# Antibody Fv mutations against a Bacillales DUF370 domain-containing protein

The starting design was an antibody Fv set against a DUF370 domain-containing protein from Bacillales. All structures and changes in binding described here came from computer prediction, not laboratory measurement.

Target sequence: MYVHLGEDTLVRAIEIIAILDKETVKSSQYMQELLEKKDKDIIPLTKGTFKSIVITENAVYYSPLASGTLKKRSTKPVLQEL

Starting design: VH: QVQLQQSGPELVRPGASVKMSCKASGYSSNKRTIHWVKQRPGQALEWIGMIIAYNGKATLNQKFRGKATLNVDKSSNTAYMQLSSLTSEDSAVYYCARGPTGFSYWGQGTTLTVSS VL: DIQMTQSPASLSASVGETVTITCRASENILFMLTWYQQKQGKSPQLLVYNAARLAEGVPSRFSGSGSGTQFSLKINSLQPEDFGGYFCQHLVSEDRTFGGGTKLEVK

Numbering runs sequentially along each chain, not by an antibody scheme. Binder residues are labelled heavy or light; all others belong to the target.

Heavy Arg32 and Thr33 engaged target Asp41, while heavy Met50 and Ile52 lay against Ile43. Light Phe31 rested on the helix bearing Gln32, Leu35 and Glu36. Light Leu30 and Val92 met Phe50, and light Glu94 paired backbones with Thr46. Each candidate was compared with the baseline, the best design up to that point.

## 1. Light p.Leu91Ile

Light p.Leu91Ile, in CDR-L3, ranked worse than the starting design. The leucine had packed against target Ile42, which isoleucine only grazed, and light Met32 also lost that residue. Branching nearer the backbone probably suited this spot less well.

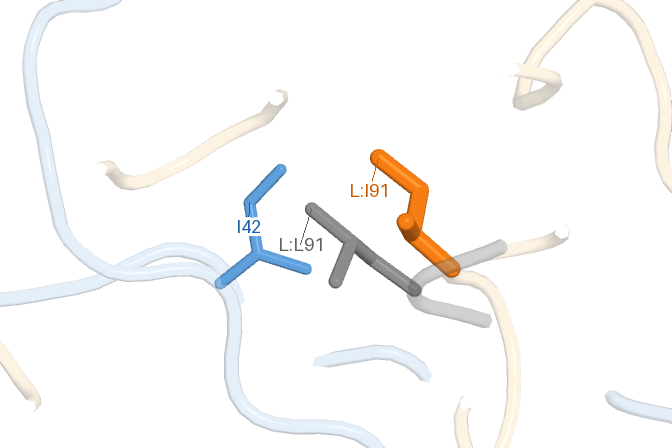
Light p.Leu91Ile near target Ile42, with the old side chain gray, the new one orange and target residues blue. Here and below, any dashes link polar atoms that lie close in one sampled model; the discussion ignores those that don't recur across predictions.

## 2. Heavy p.Thr33Val

Heavy p.Thr33Val, in CDR-H1, was predicted to be advantageous and entered the baseline. Hydrogen bonding to target Asp41 gave way to packing against it, and heavy Gln62 reached Lys47. Valine resembles threonine with a methyl replacing the hydroxyl, so shape apparently mattered more here than polarity.

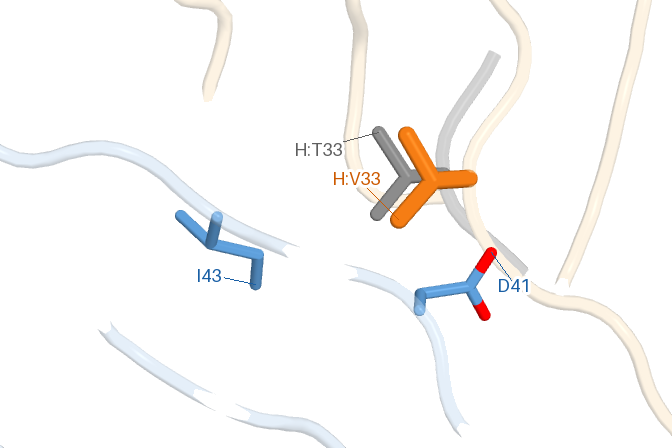
Heavy p.Thr33Val beside target Asp41 and Ile43.

## 3. Heavy p.Lys57Gly and p.Pro100Trp

Together, heavy p.Lys57Gly (CDR-H2) and p.Pro100Trp (CDR-H3) ranked far worse. The lysine had skimmed target Glu7, Asp8 and Thr9, and the proline had rested on Asp39 and Lys40. The candidate could not be placed reliably. Tryptophan may have crowded the target loop, but neither mutation was tested alone.

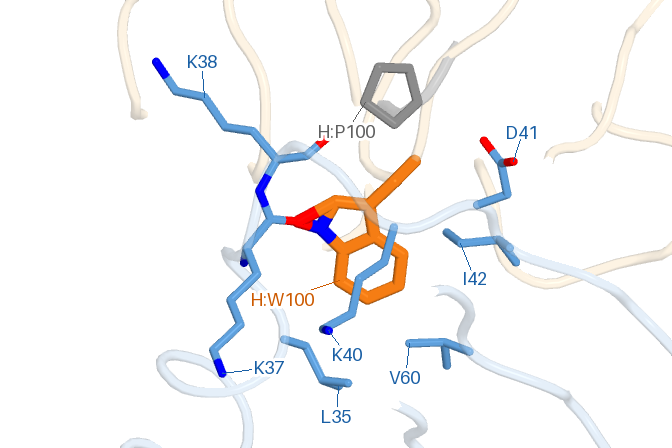
Heavy p.Pro100Trp with target Lys38, Lys40, Asp41 and their neighbours.

## 4. Light p.Asn28Phe

Light p.Asn28Phe, in CDR-L1, was predicted to be tolerated, and the baseline stood. The ring kept asparagine's contact with target Lys26 but not the backbone hydrogen bond to Lys22. Light Leu30 shifted from Lys26 to Gln32, with no evident net benefit.

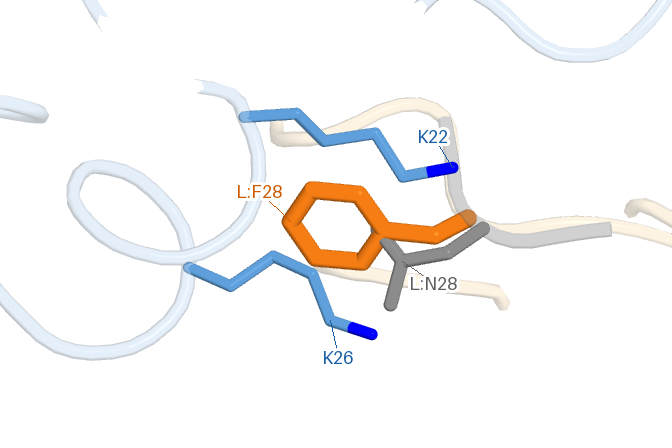
Light p.Asn28Phe next to target Lys22 and Lys26.

## 5. Light p.Asn28Tyr and p.Leu91Phe

Combining light p.Asn28Tyr with p.Leu91Phe left the ranking about level, and neither was kept. Tyrosine likewise retained target Lys26 and lost the bond to Lys22. Light Phe91 only brushed Ile42 and Pro44, so reduced packing on Ile42 cannot by itself explain the first candidate's result.

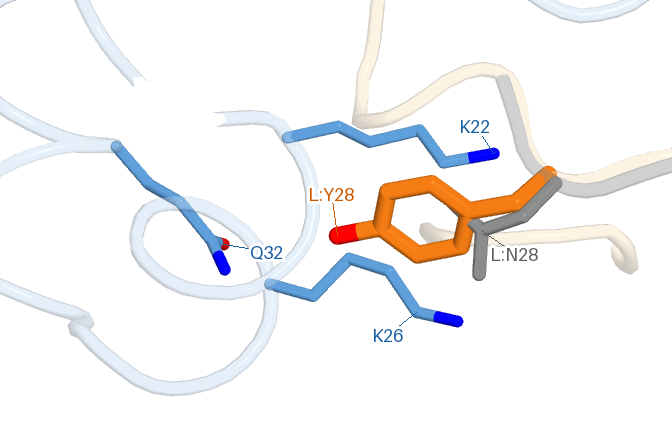
Light p.Asn28Tyr among target Lys22, Lys26 and Gln32.

## 6. Heavy p.Pro100Thr and light p.Phe31Ile

With heavy p.Pro100Thr and light p.Phe31Ile (CDR-L1), the candidate was predicted to bind more weakly. Threonine kept target Lys40, gave up Asp39 and hydrogen-bonded to the Lys38 backbone. Isoleucine retained Glu36 but lost Gln32 and Leu35. Poorer coverage of the helix was a plausible cause, though the two effects could not be separated.

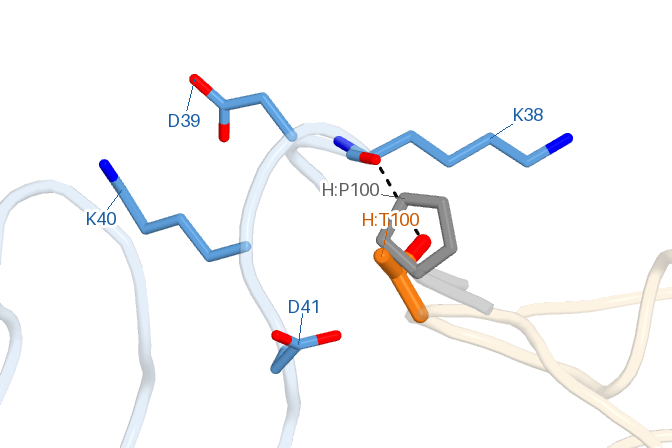
Heavy p.Pro100Thr along the target stretch from Lys38 to Asp41.

## 7. Heavy p.Pro100Gly and light p.Arg53Lys

Heavy p.Pro100Gly with light p.Arg53Lys (CDR-L2) ranked higher, and both were carried forward. Proline's packing on target Asp39 and Lys40 was replaced by a backbone hydrogen bond to Asp41. Glycine frees the amide and adds flexibility, perhaps letting the loop settle. Lysine preserved the salt bridge to Glu36 without arginine's packing. Either mutation could have supplied the gain.

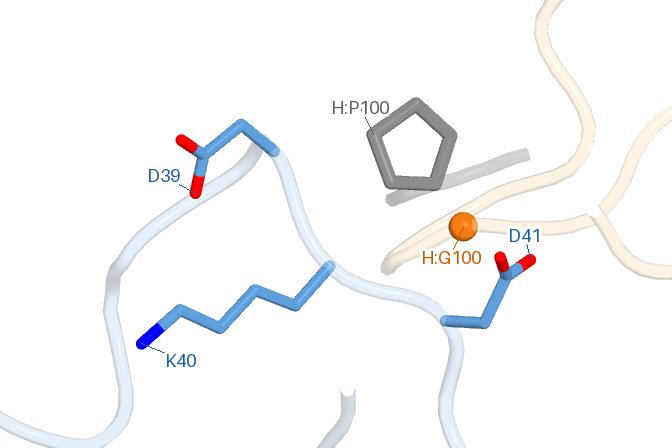
Heavy p.Pro100Gly beside target Asp39, Lys40 and Asp41.

## 8. Heavy p.Gly99Asp and light p.Glu94Thr

The candidate carrying heavy p.Gly99Asp (CDR-H3) and light p.Glu94Thr (CDR-L3) was predicted to bind more tightly and became the baseline. Aspartate only grazed target Lys38 and Asp41. Threonine kept the backbone pairing with Thr46, added a hydrogen bond to the Lys47 backbone and removed a negative charge near Glu7. That relief may have helped, but it was not isolated. Elsewhere, light Lys53 lost its salt bridge and light Arg96 left Ile42 and Pro44.

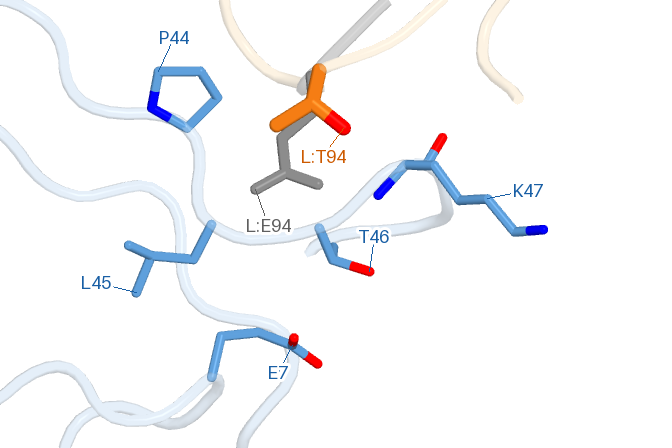
Light p.Glu94Thr with target Glu7 and the stretch from Pro44 to Lys47.

## 9. Light p.Arg96Trp

Light p.Arg96Trp, in CDR-L3, was predicted to be damaging. Arginine had no consistent contact in this baseline, whereas tryptophan packed against target Ile42 and Pro44. However, light Leu91 lost Pro44 and heavy Gln62 stopped packing on Lys47, suggesting that the ring disturbed an existing fit.

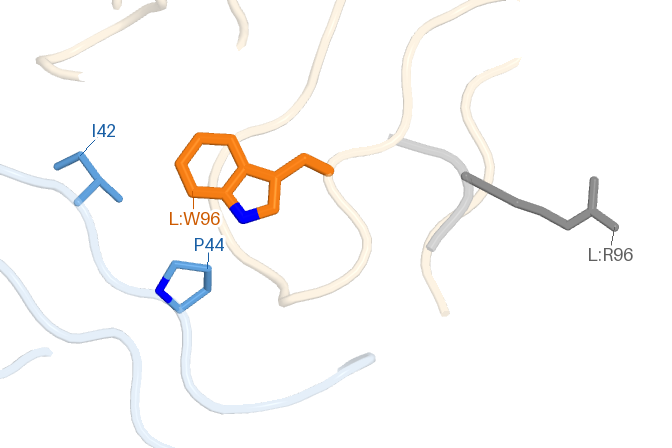
Light p.Arg96Trp near target Ile42 and Pro44, with the old binder laid onto the new pose.

## 10. Heavy p.Thr101His

Heavy p.Thr101His, in CDR-H3, ranked lower. Threonine had lightly touched target Lys37, Lys38, Lys40 and Ile42. Histidine packed on Lys38, while light Tyr49 lost that contact and light Asn50 lost its hydrogen bond to the Glu36 backbone. The larger side chain seemed to compete with its neighbours.

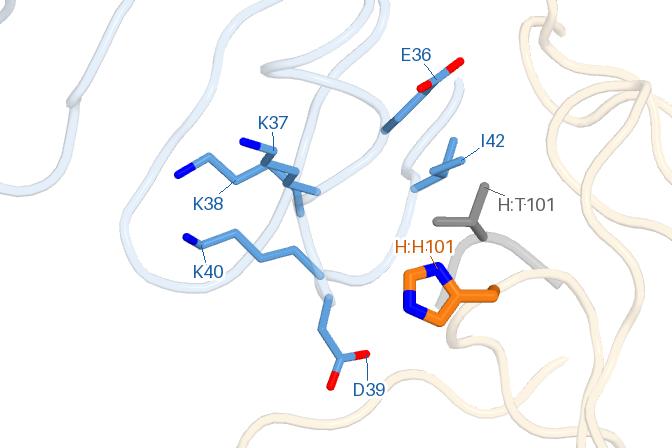
Heavy p.Thr101His facing target Glu36 to Lys40 and Ile42.

## 11. Heavy p.Thr101His and light p.Val92Gly

Pairing heavy p.Thr101His with light p.Val92Gly (CDR-L3) ranked far worse, and no dependable binding arrangement emerged. Valine had packed against target Phe50 and Tyr62, which glycine has no side chain to cover. Histidine alone had cost less, pointing to the glycine for the further drop.

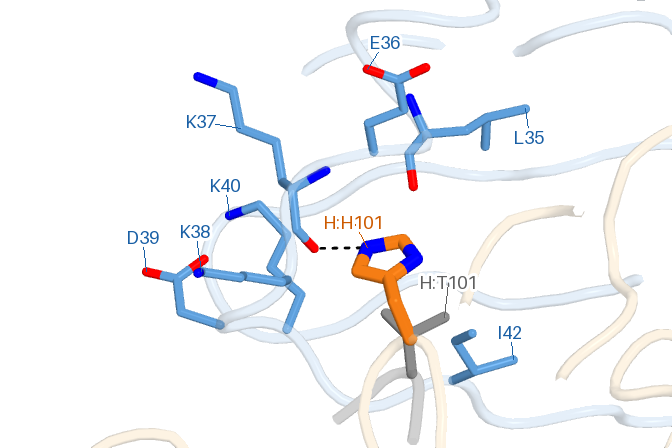
Heavy p.Thr101His with target Leu35 to Lys40 and Ile42.

## 12. Light p.Leu30Asp

Light p.Leu30Asp, in CDR-L1, was predicted to be severely damaging. Leucine had sat against target Val25 and Phe50; with aspartate, the complex could not be modelled with confidence. Burying a carboxylate against these nonpolar residues would probably strip its water without offering a partner in return.

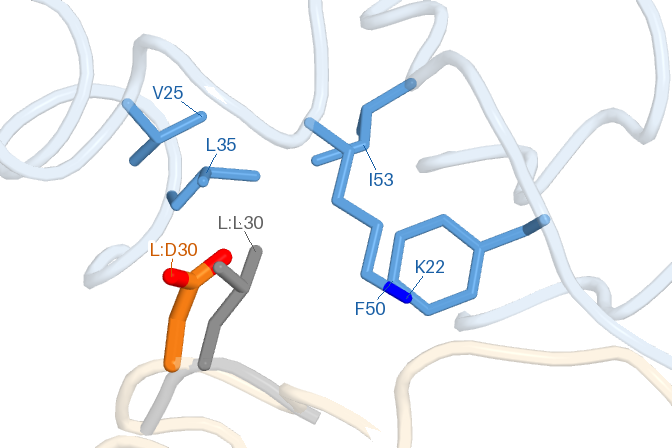
Light p.Leu30Asp near target Val25, Leu35 and Phe50, with the variant laid onto the earlier design's pose.

## 13. Light p.Phe31Trp

Light p.Phe31Trp ranked far lower. Tryptophan kept phenylalanine's contacts with target Gln32, Leu35 and Glu36 and added Val25. Light Leu91 lost Pro44 and heavy Gln62 stopped packing on Lys47, but the contacts did not explain so large a drop.

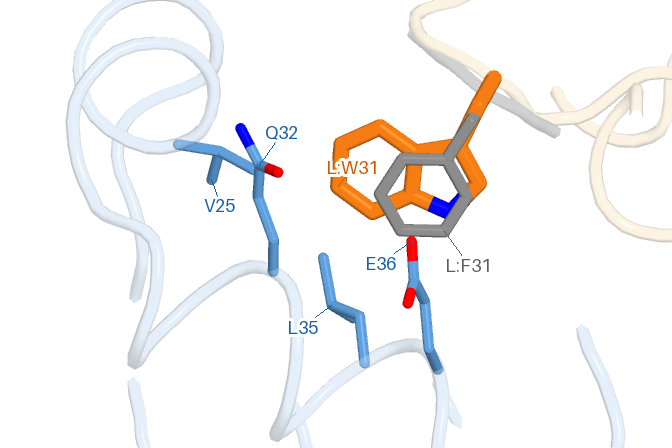
Light p.Phe31Trp against target Val25, Gln32, Leu35 and Glu36.

## 14. Heavy p.Thr101His and light p.Met32Ala

Heavy p.Thr101His alongside light p.Met32Ala (CDR-L1) was predicted to bind more weakly. Histidine now packed on target Asp39, and the light Tyr49 and Asn50 contacts were again lost. Methionine had covered Leu35 and Tyr62, while alanine scarcely reached Tyr62. Since histidine alone also ranked worse, alanine's share remained unclear.

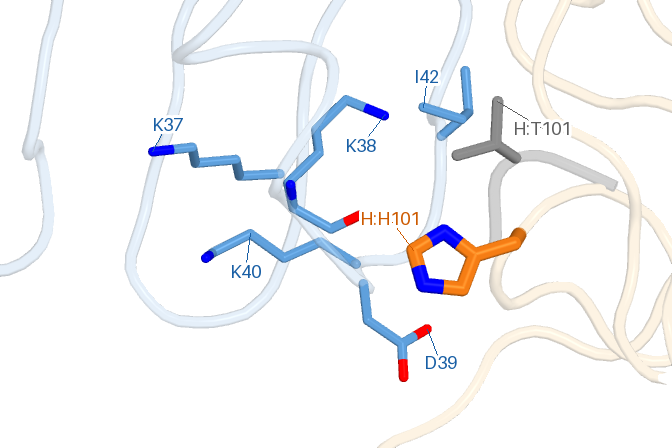
Heavy p.Thr101His near target Lys37 to Lys40 and Ile42.

## 15. Heavy p.Asp99Gly and light p.Val92Gly

The reversion heavy p.Asp99Gly, combined with light p.Val92Gly, ranked much worse. Heavy Gly99 no longer grazed target Lys38, and light Gly92 only brushed Phe50 and Tyr62. New polar contacts from heavy Arg32 and Thr101 to Asp39 did not compensate. Both candidates lacking light Val92 fell sharply, suggesting that its packing mattered, although the reversion may have contributed.

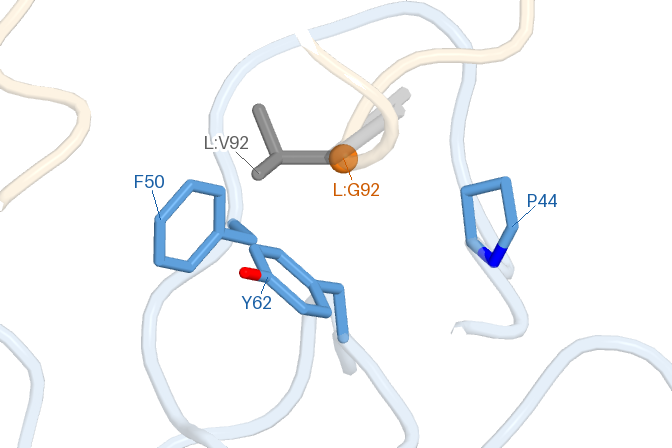
Light p.Val92Gly opposite target Pro44, Phe50 and Tyr62.

## 16. Light p.Leu30Asp and p.Arg96Trp

Light p.Leu30Asp together with p.Arg96Trp was predicted to be highly damaging, leaving the binder's position uncertain. Aspartate again replaced the leucine that had covered target Val25 and Phe50. It had produced a similar result alone, and tryptophan offered no rescue.

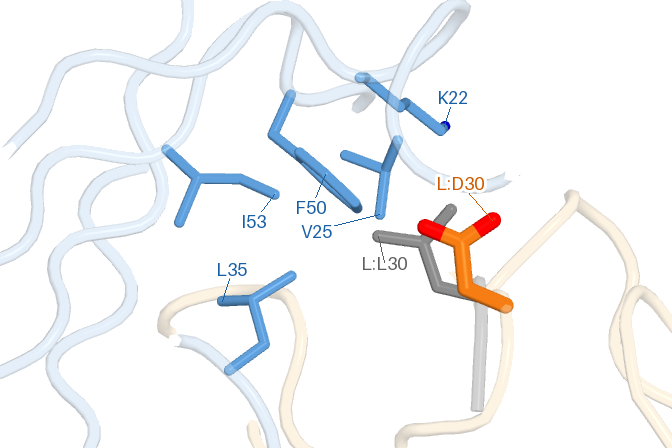
Light p.Leu30Asp near target Val25, Phe50 and Ile53, with the variant laid onto the earlier design's pose.

## Best design and what the predictions favored

Candidate 8 was the best overall and ranked far better than the start, with a confidently modelled interface. It carried heavy p.Thr33Val, p.Gly99Asp and p.Pro100Gly, plus light p.Arg53Lys and p.Glu94Thr.

Final design: VH: QVQLQQSGPELVRPGASVKMSCKASGYSSNKRVIHWVKQRPGQALEWIGMIIAYNGKATLNQKFRGKATLNVDKSSNTAYMQLSSLTSEDSAVYYCARDGTGFSYWGQGTTLTVSS VL: DIQMTQSPASLSASVGETVTITCRASENILFMLTWYQQKQGKSPQLLVYNAAKLAEGVPSRFSGSGSGTQFSLKINSLQPEDFGGYFCQHLVSTDRTFGGGTKLEVK

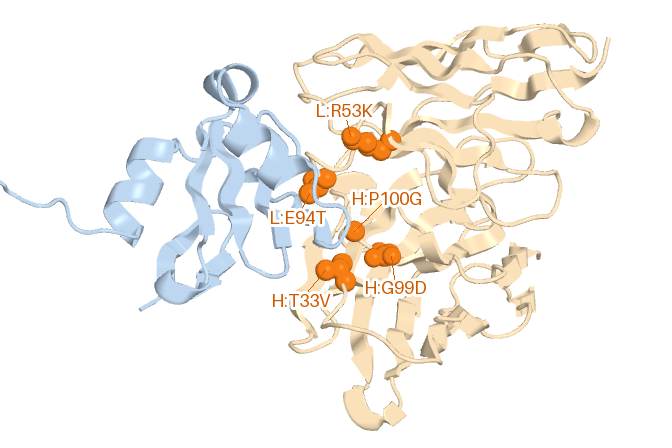
The whole final complex, with the target pale blue, the binder pale orange and side chains differing from the start as orange spheres.

The predictions favored well-fitted nonpolar side chains on the target's hydrophobic surface: light Leu30 on Val25 and Phe50, light Val92 on Phe50 and Tyr62, light Phe31 on the helix around Leu35, and light Leu91 on Ile42 and Pro44. Heavy Met50 and Ile52 covered Ile43, though neither was varied.

At target Asp41, the favored design combined a salt bridge from heavy Arg32 with packing and a backbone hydrogen bond from heavy Val33. Neutral light Thr94 bonded to the Thr46 and Lys47 backbone, and heavy Asp99, Gly100 and Thr101 kept CDR-H3 side chains small. Evidence for the mutations at light 53 and 94 and heavy 99 and 100 came only from pairs. Light position 28 accepted aromatic rings without benefit.

The predictions argued against negative charge at light 30, a missing side chain at light 92, isoleucine at light 91, tryptophan at light 31 or 96, and histidine at heavy 101. Added bulk was not rewarded, even where it made new contacts.